# Tuning a minibinder against a MerR-family regulator

The starting design is a helical minibinder of 86 residues. It rests its third and fourth helices, and a little of its fifth, against a MerR-family DNA-binding transcriptional regulator from Actinomycetes.

Starting design: MSEEIEEGKKKYSELIDKYPEDALKIFVEAYEYLTTRNGVEGLLAILDILEELAKKFPEEKVDEMWDEAQRLARENGWFDYYKKNQ

Target: MRIGELAERAGTTTRTLRYYESLGLLPPADRSGNGYRSYDEEHLRLLEQIRTLQDFGFGLEETRPFVECLRAGHPAGDTCAASLEVYRRKLAELDACVARLQEVRAQVAAQLARAQVEALGADGGADPMCEPSVSERDSP

Backbone model:
């Protein structure tokens, strides 16, 4: 298939395909009998692997061990030790992110609780003598 | 840095417009110049140039320019991601 068809089937652009070639993530195209660059189902399979990993939040260079694993003839990109190491590192990164988000969530919850107590105290101990009719209030 | 890349893109695009019969040679020179001085940003600039050339040249010619630049880059180490130069 030509580069335009490969891009369409892979859900990407010809610019991205050439970028991946320059990075060594895609093997070079072959020449067809017509002299055009020719791509095959192996190229599409490698692109699907890259796309799937990026959809899960992997960076482009993190996809390289999976691509190399498939190019070596393995049935899946994650059957190689280098691919498993990428998974382990990603899980450690995700665990760290979860911990940080949990800390932020706890801080926000504490601030909300404190602000709610202050609001209740303000209603009971601050000047609750706001005007009896708030619909006619015109000043801050 | 960004200004230097944009100047290079403009220079080589204009040279190819002026000398379309030398497009292959000029593109290869642009590839070497931009990628060996600017890394990934230079490569992205080359891809921008090639995208514009795809509007002006037949697909076979665009493929030839890209293939030759890639071949020379590998042989001469111009953009060394093949060797994981990062």
């Amino acid at each position: 298939m030509r580069i335009g068809e490969l891009a369409e089937r892979a859900g990407t652009t010809t610019r991205t395909l050439r970028y991946y070639e320059s990075l060594g993530l895609l093997p070079p195209a072959d020449r067809s009998g017509n002299g055009y660059r020719s791509y095959d189902e192996e190229h599409l399979r490698l692109l699907e692997q890259i796309r799937t990993l990026q959809d899960f939040g992997f960076g482009l260079e993190e996809t390289r061990p999976f691509v190399e694993c498939l190019r070596a003839g393995h049935p899946a990109g994650d059957t190689c030790a280098a691919s498993l190491e990428v998974y382990r590192r990603k899980l450690a990164e995700l665990d760290a992110c979860v911990a940080r988000l949990q800390e932020v969530r706890a801080q926000v919850a504490a601030q909300l609780a404190r602000a709610q107590v202050e609001a209740l105290g303000a209603d009971g101990g601050a000047d609750p003598m706001c005007e009896p009719s708030v619909s006619e209030r015109d000043s801050p | 840095m960004s200004e230097e890349i944009e100047e290079g893109k403009k220079k080589y695009s204009e040279l190819i417009d002026k000398y379309p019969e030398d497009a292959l040679k000029i593109f290869v020179e642009a590839y070497e110049y931009l990628t060996t001085r600017n890394g990934v940003e230079g490569l992205l600039a080359i891809l921008d140039i090639l995208e514009e050339l795809a509007k002006k040249f037949p697909e076979e010619k665009v493929d030839e320019m890209w293939d030759e630049a890639q071949r020379l880059a590998r042989e001469n180490g111009w953009f060394d991601y093949y060797k994981k130069n990062q």

On binder helix 3, Leu43, Leu44 and Leu47 gather around target Tyr19, while Asp48 pairs with target Arg15. On helix 4, Trp66 lies against target Arg18 and Ser22, and Glu59, Asp63 and Asp67 form salt bridges with target arginines.

Every structure and outcome here is computed, and none was measured. Each step swaps residues in the working design, the best binder so far. Target residues are always marked as such; all others are the binder's.

## Step 1

How does Leu43 to Ser with Glu51 to Gln stack up against the starting design? Its predicted binding falls far behind.

Leu43 sits against target Tyr19 and Ser22, and Glu51 against target Arg15. The variant has no reliable placement on the target. Serine offers less hydrophobic surface and glutamine removes a charge beside an arginine, so either could be responsible.

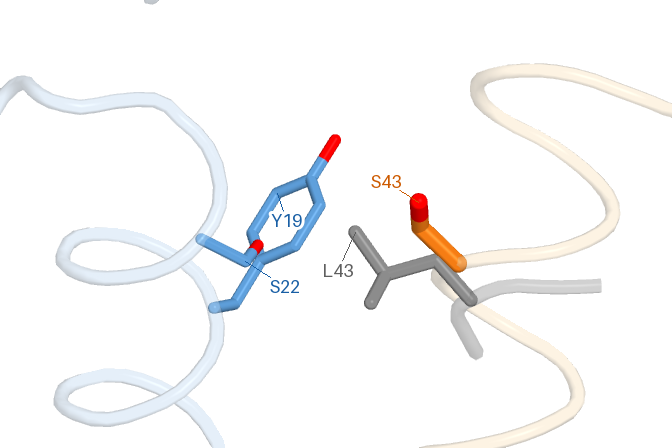
Leu43 to Ser beside target Tyr19 and Ser22, with the old side chain gray, the new one orange and target residues blue. In every panel, a dashed line is a polar contact in that particular model; only those that persist from model to model count as bonds in the text.

## Step 2

If we introduce Glu59 to Trp, Asp67 to Tyr and Tyr81 to Ile, should the binder improve? No, expect a steep decline.

Glu59 pairs with target Arg2, Asp67 pairs with target Arg31 and Arg37, and Tyr81 touches target Leu23. The variant's position is uncertain. Neutral aromatic rings cannot form those salt bridges, a plausible cause, though no swap is isolated.

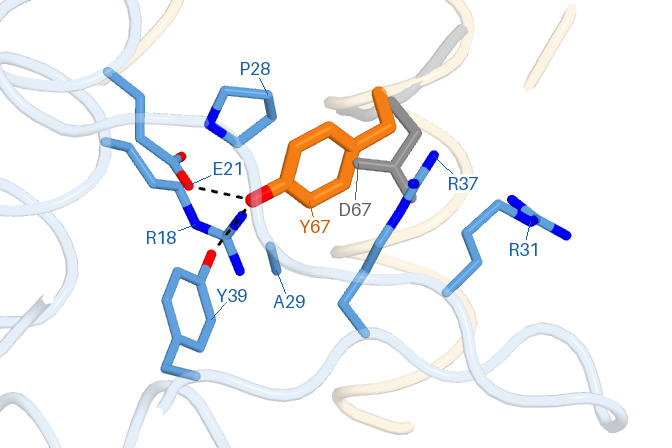
Asp67 to Tyr, with target residues including Arg18, Arg31 and Arg37.

## Step 3

Would you expect Glu59 to Tyr, Trp66 to Tyr and Lys84 to His to destabilise the complex? Yes, it is predicted to be much less stable.

Trp66 covers target Arg18 and Ser22 and hydrogen-bonds to target Glu21, a combination tyrosine may not reproduce. Glu59 also gives up the charge that pairs with target Arg2, while Lys84 has no lasting contact to lose. No dependable bound arrangement emerges.

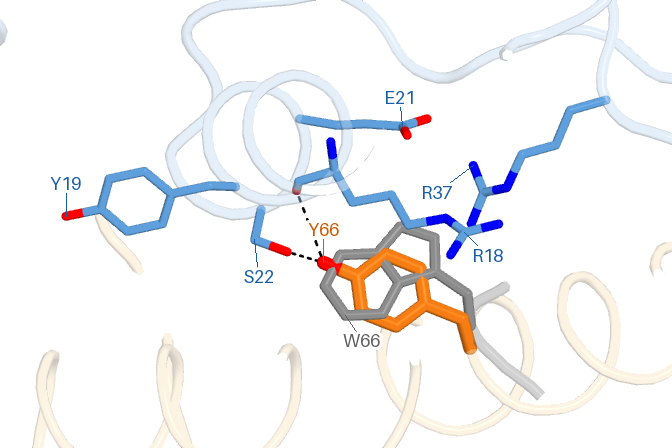
Trp66 to Tyr near target Arg18, Glu21 and Ser22.

## Step 4

Is Leu47 to Ser with Asp67 to Leu an upgrade? No, it is a large predicted downgrade.

Leu47 spans target Arg15, Arg18 and Tyr19, probably too much surface for serine to cover. Leucine at 67 offers no charge to target Arg31 and Arg37. Either mismatch could explain why the variant finds no convincing fit.

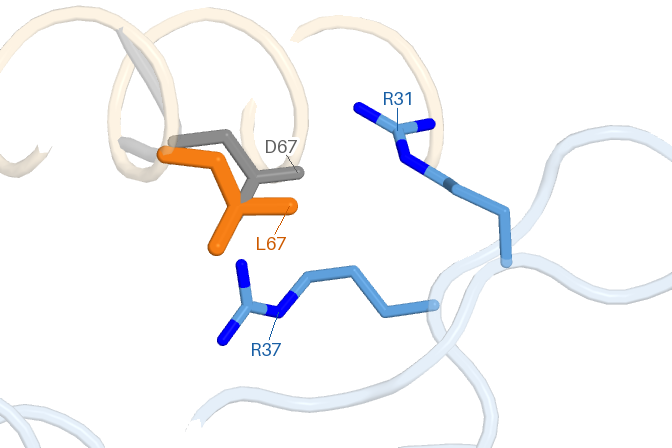
Asp67 to Leu, overlaid on the earlier design's pose beside target Arg31 and Arg37.

## Step 5

Does Leu50 to Ala with Met65 to Leu raise, lower or preserve binding? It lowers predicted binding.

Leu50 leans on target Arg18, whereas Met65 makes no consistent contact. Alanine may be too short to reach the arginine's hydrocarbon stem, but the variant's placement is unreliable and an indirect effect from position 65 remains possible. The starting design is still the working design.

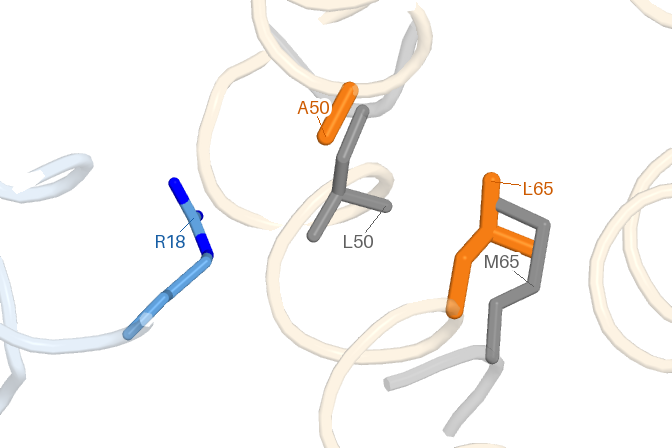
Leu50 to Ala and Met65 to Leu, with target Arg18.

## Step 6

Compared with the working design, does Gln70 to Met with Phe79 to Asn improve binding? Yes, predicted binding improves, and both swaps carry forward.

Gln70 only grazes target Glu21 and Ser22, while the flexible, nonpolar methionine settles against both. Position 79 trades a faint touch on target Leu23 for a hydrogen bond to the backbone of target Ser22. Glu60 also gains a hydrogen bond to target Tyr36. Either swap could supply the benefit.

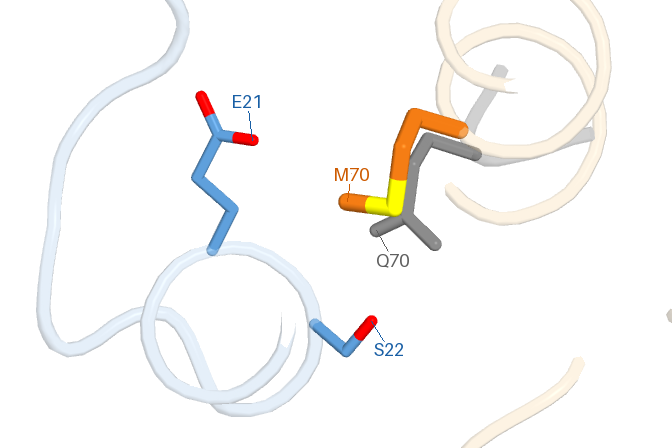
Gln70 to Met beside target Glu21 and Ser22.

## Step 7

How does the variant with Asp63 to Glu, Tyr82 to Leu and Lys83 to Ile stack up? It comes out ahead in predicted binding and becomes the working design.

Leu82 rests on target Ser22, which tyrosine only brushes, and Ile83 meets target Leu23, where lysine has no regular contact. The longer Glu63 leaves target Arg18 and Arg37 for target Arg2, which Glu59 releases.

Target Ser22 gains a hydrogen bond from Tyr31 and packing from Asn79 but loses Met70, and Gln86 reaches target Glu61. A closer hydrophobic fit along helix 5 may explain the gain, although the swaps cannot be separated.

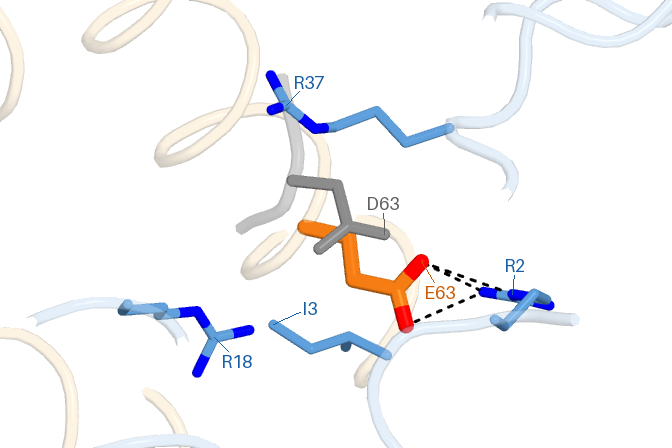
Asp63 to Glu among target Arg2, Ile3, Arg18 and Arg37.

## Step 8

Should we expect Val40 to Pro with Leu47 to Met to improve the binder? No, expect a decline.

Proline nearly loses valine's contact with target Tyr19. Methionine keeps leucine's contacts with target Arg15 and Tyr19, adding a backbone hydrogen bond to the former and contact with target Arg18. Leu43 also reaches target Leu23. These gains do not explain the decline; proline may disturb helix 3, or methionine may fit less snugly.

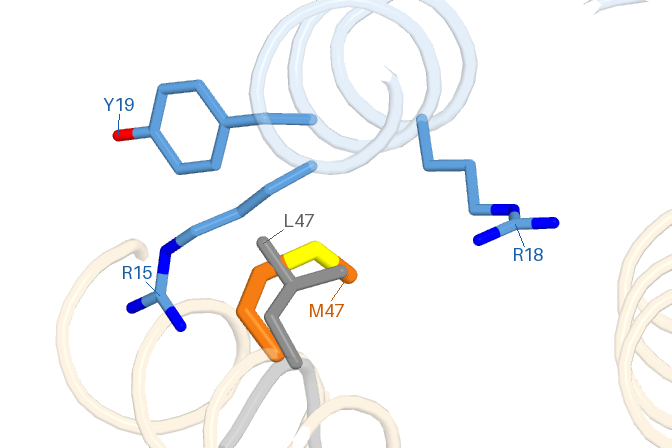
Leu47 to Met against target Arg15, Arg18 and Tyr19.

## Step 9

Would Trp66 to Leu destabilise the complex? Yes, the modelled complex is greatly destabilised.

Tryptophan lays its broad ring on target Arg18 and hydrogen-bonds to target Glu21. Leucine is smaller, with no side-chain donor, and the variant lacks a well-defined position. This single swap suggests that hydrophobicity alone is not enough here.

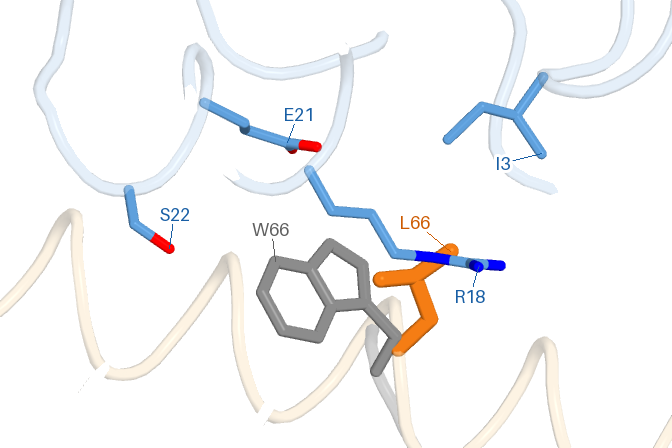
Trp66 to Leu, overlaid on the earlier design's pose near target Arg18, Glu21 and Ser22.

## Step 10

Is Asp80 to Glu an upgrade? No, the prediction is more of a sidegrade.

Neither side chain holds a contact with the target, and the charge is unchanged, so the interface probably feels little difference. The working design keeps Asp80.

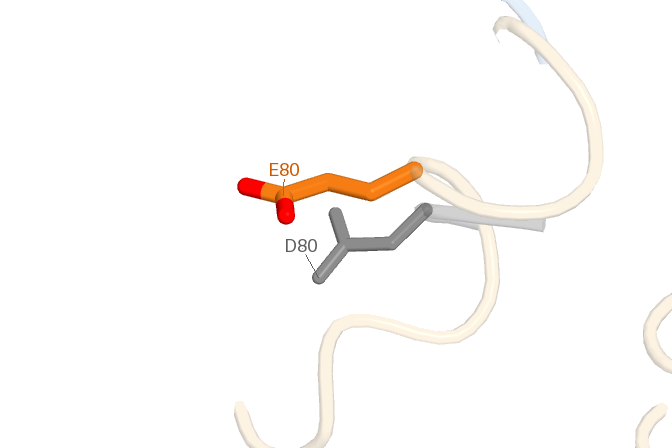
Asp80 to Glu, with no target residue close enough to draw.

## Step 11

Do Leu43 to Tyr, Asp48 to Trp and Asp67 to Ala raise, lower or preserve binding? They lower predicted binding sharply.

Tyr43 keeps leucine's packing and adds hydrogen bonds to target Ser22 and the backbone of target Arg18 and Tyr19. However, Trp48 loses the salt bridge to target Arg15, and Ala67 touches target Arg37 without pairing charges.

Elsewhere, Glu59 regains target Arg2 and Leu47 reaches target Arg18, but Val40 and Leu44 leave target Tyr19, and Tyr31 loses its bond to target Ser22. Lost charge pairs and displaced packing may outweigh the additions.

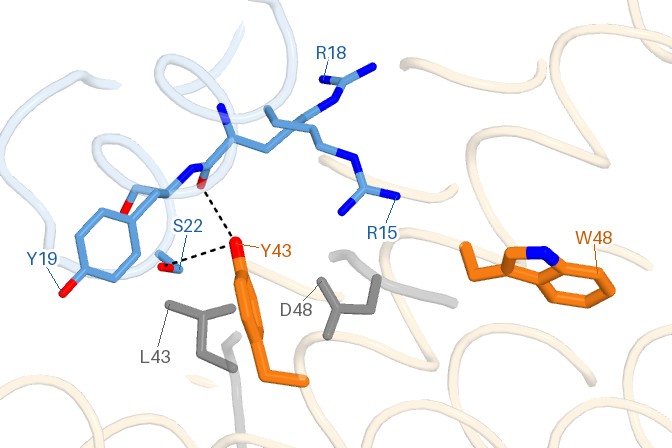
Leu43 to Tyr and Asp48 to Trp, with target Arg15, Arg18, Tyr19 and Ser22.

## Step 12

Does the version with Leu47 to Val, Asp48 to Phe and Glu51 to Asp bind better than the working design? No, predicted binding drops a long way.

All three original residues meet target Arg15, both acids through salt bridges, and Leu47 also touches target Tyr19. The variant cannot be placed with confidence. Shortening two side chains and removing the other's charge plausibly dismantles the site that holds this arginine.

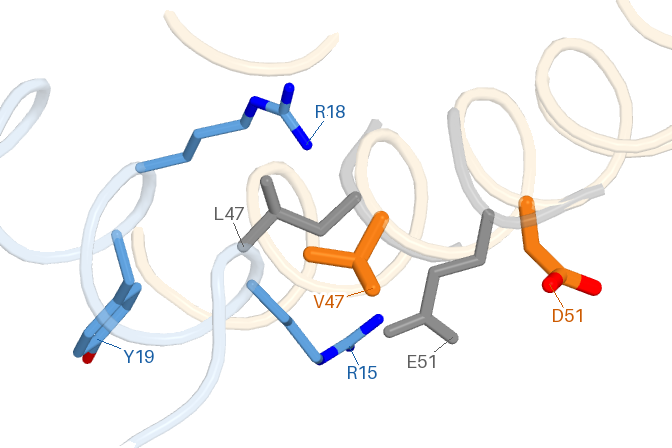
Leu47 to Val and Glu51 to Asp, overlaid on the earlier design's pose by target Arg15, Arg18 and Tyr19.

## Step 13

How does Leu43 to Tyr alone stack up against the working design? It is far behind in predicted binding.

Leucine fits against target Tyr19 and Ser22, while the tyrosine variant has no trustworthy placement, perhaps because the ring crowds that space. This swap could therefore have contributed to the decline in step 11, despite its hydrogen bonds there.

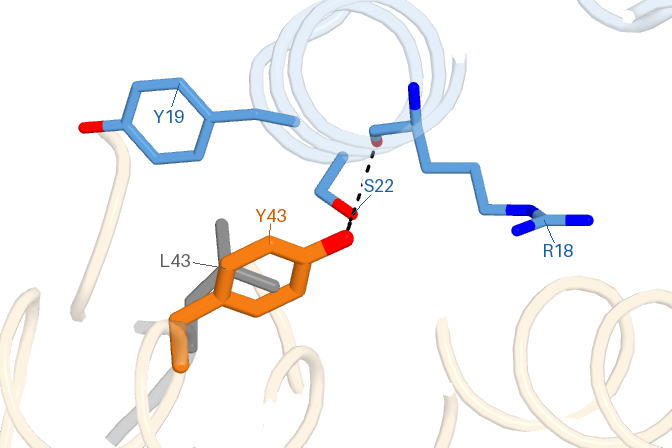
Leu43 to Tyr beside target Arg18, Tyr19 and Ser22.

## Step 14

If we introduce Asn79 to Met, should the binder improve? Yes, improvement is expected, and Met79 joins the working design.

Methionine gives up the hydrogen bond to the backbone of target Ser22 but still lies against that residue. Met70 regains target Ser22, Leu82 reaches target Leu23, and Glu59 again pairs with target Arg2. Nonpolar packing here appears to be worth more than asparagine's hydrogen bond.

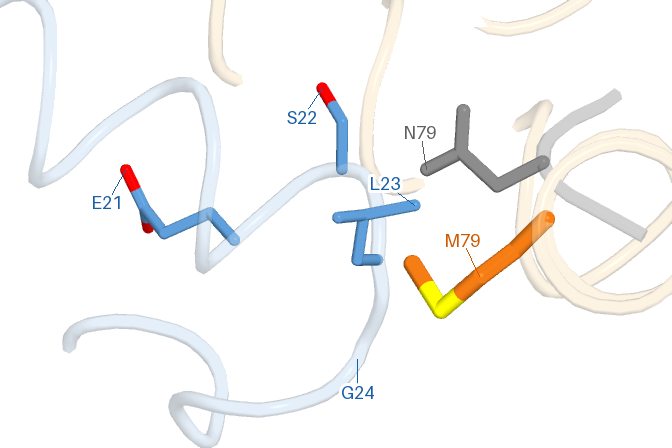
Asn79 to Met near target Glu21, Ser22, Leu23 and Gly24.

## Step 15

Would you expect Ile83 to Phe to destabilise the complex? Yes, a large loss of stability is predicted.

Isoleucine touches target Leu23 and Arg64, but phenylalanine keeps only the former. Gln86 also loses its contacts with target Leu23 and Glu61, including a hydrogen bond. The larger ring may push the binder's tail away.

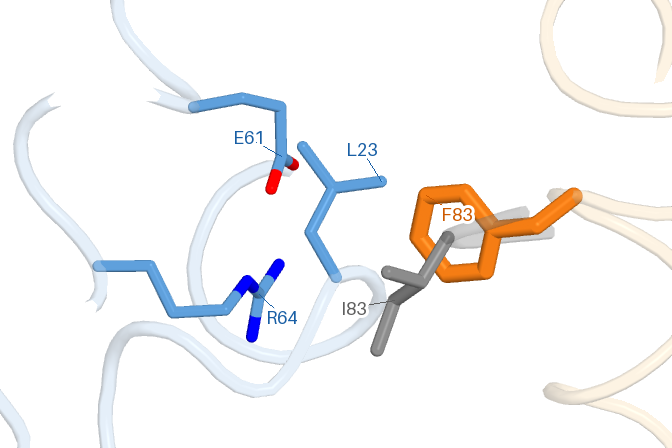
Ile83 to Phe, with target Leu23, Glu61 and Arg64.

## Step 16

Is the combination of Leu44 to Asp, Leu82 to Thr and Gln86 to Asn an upgrade? No, it is a major computed downgrade.

Asp44 adds a salt bridge to target Arg15, but positions 44 and 40 both lose target Tyr19. The shorter Thr82 lets go of target Ser22 and Leu23, Asn86 of target Leu23 and Glu61, and nearby Ile83 of target Arg64. Although Leu43 gains target Leu23 and Trp66 gains target Ser22, the lost packing seems to dominate.

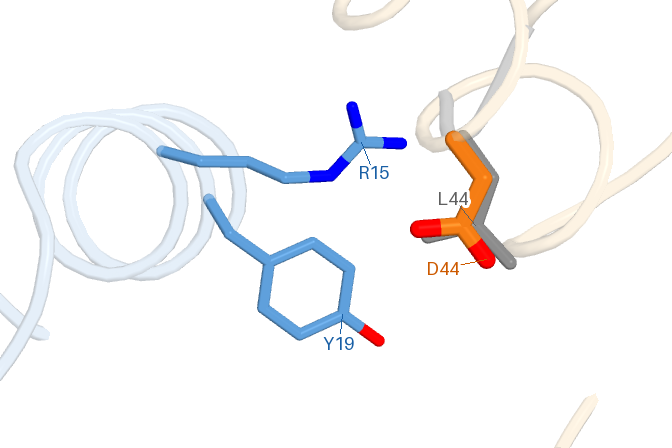
Leu44 to Asp beside target Arg15 and Tyr19.

## Step 17

Does Trp66 to Thr raise, lower or preserve binding? It greatly lowers predicted binding.

Threonine can donate a hydrogen bond, but is probably too short to reach target Glu21 or cover target Arg18 as tryptophan does. As with leucine here, no clear bound arrangement appears.

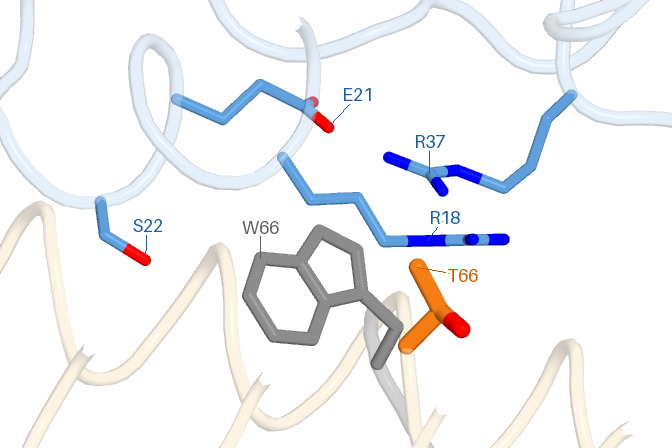
Trp66 to Thr, overlaid on the earlier design's pose near target Arg18, Glu21, Ser22 and Arg37.

## Step 18

Compared with the working design, does Met70 to Glu with Leu82 to Tyr improve binding? No, modelled binding declines steeply.

Glu70 trades methionine's packing against target Glu21 and Ser22 for a salt bridge to target Arg37. Tyr82 keeps target Ser22 but loses target Leu23. Leu47 gains target Arg18, yet Trp66 loses its hydrogen bond to target Glu21, and Glu51 its salt bridge to target Arg15. An acid near target Glu21, extra bulk at 82, or both may unsettle the fit.

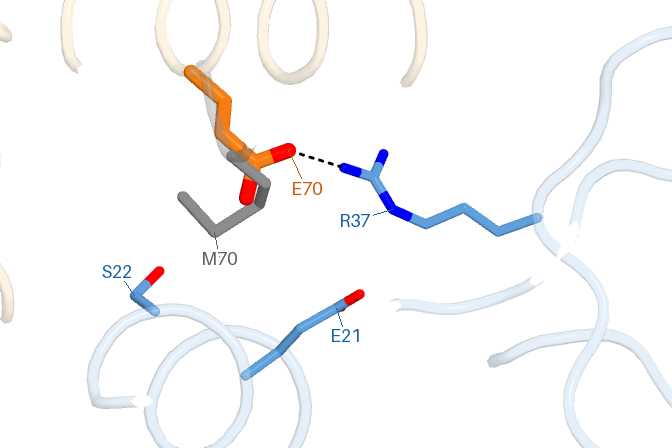
Met70 to Glu among target Glu21, Ser22 and Arg37.

## The resulting design

The best design overall comes from step 14 and is predicted to bind far better than the start. It carries Asp63 to Glu, Gln70 to Met, Phe79 to Met (by way of Asn), Tyr82 to Leu and Lys83 to Ile.

Final design: MSEEIEEGKKKYSELIDKYPEDALKIFVEAYEYLTTRNGVEGLLAILDILEELAKKFPEEKVEEMWDEAMRLARENGWMDYLIKNQ

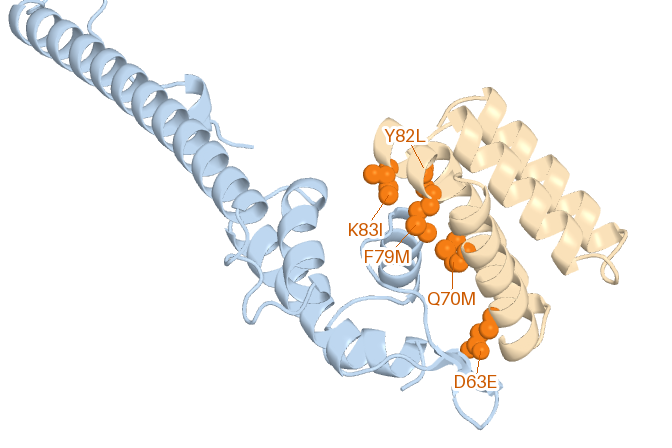
The final complex, with the target pale blue, the binder pale orange and side chains that differ from the start as orange spheres.

## What this target wants from a binder

The predictions favor aliphatic side chains around target Tyr19, supplied by Val40, Leu43, Leu44 and Leu47, with Leu50 against target Arg18. They strongly favor tryptophan at 66, which combines a broad ring with a hydrogen bond to target Glu21.

They also favor keeping acids opposite the arginines: Asp48 and Glu51 for target Arg15, Glu59 for target Arg2, and Asp67 for target Arg31 and Arg37. That evidence comes only from combined swaps.

Every predicted gain includes a change near target Ser22 and Leu23. The preferred set there is medium-sized and nonpolar (Met70, Met79, Leu82 and Ile83), with Gln86 reaching target Glu61.

The predictions argue against aromatic bulk at 43 or 83, smaller residues at 66, and giving up established packing for a new salt bridge or hydrogen bond.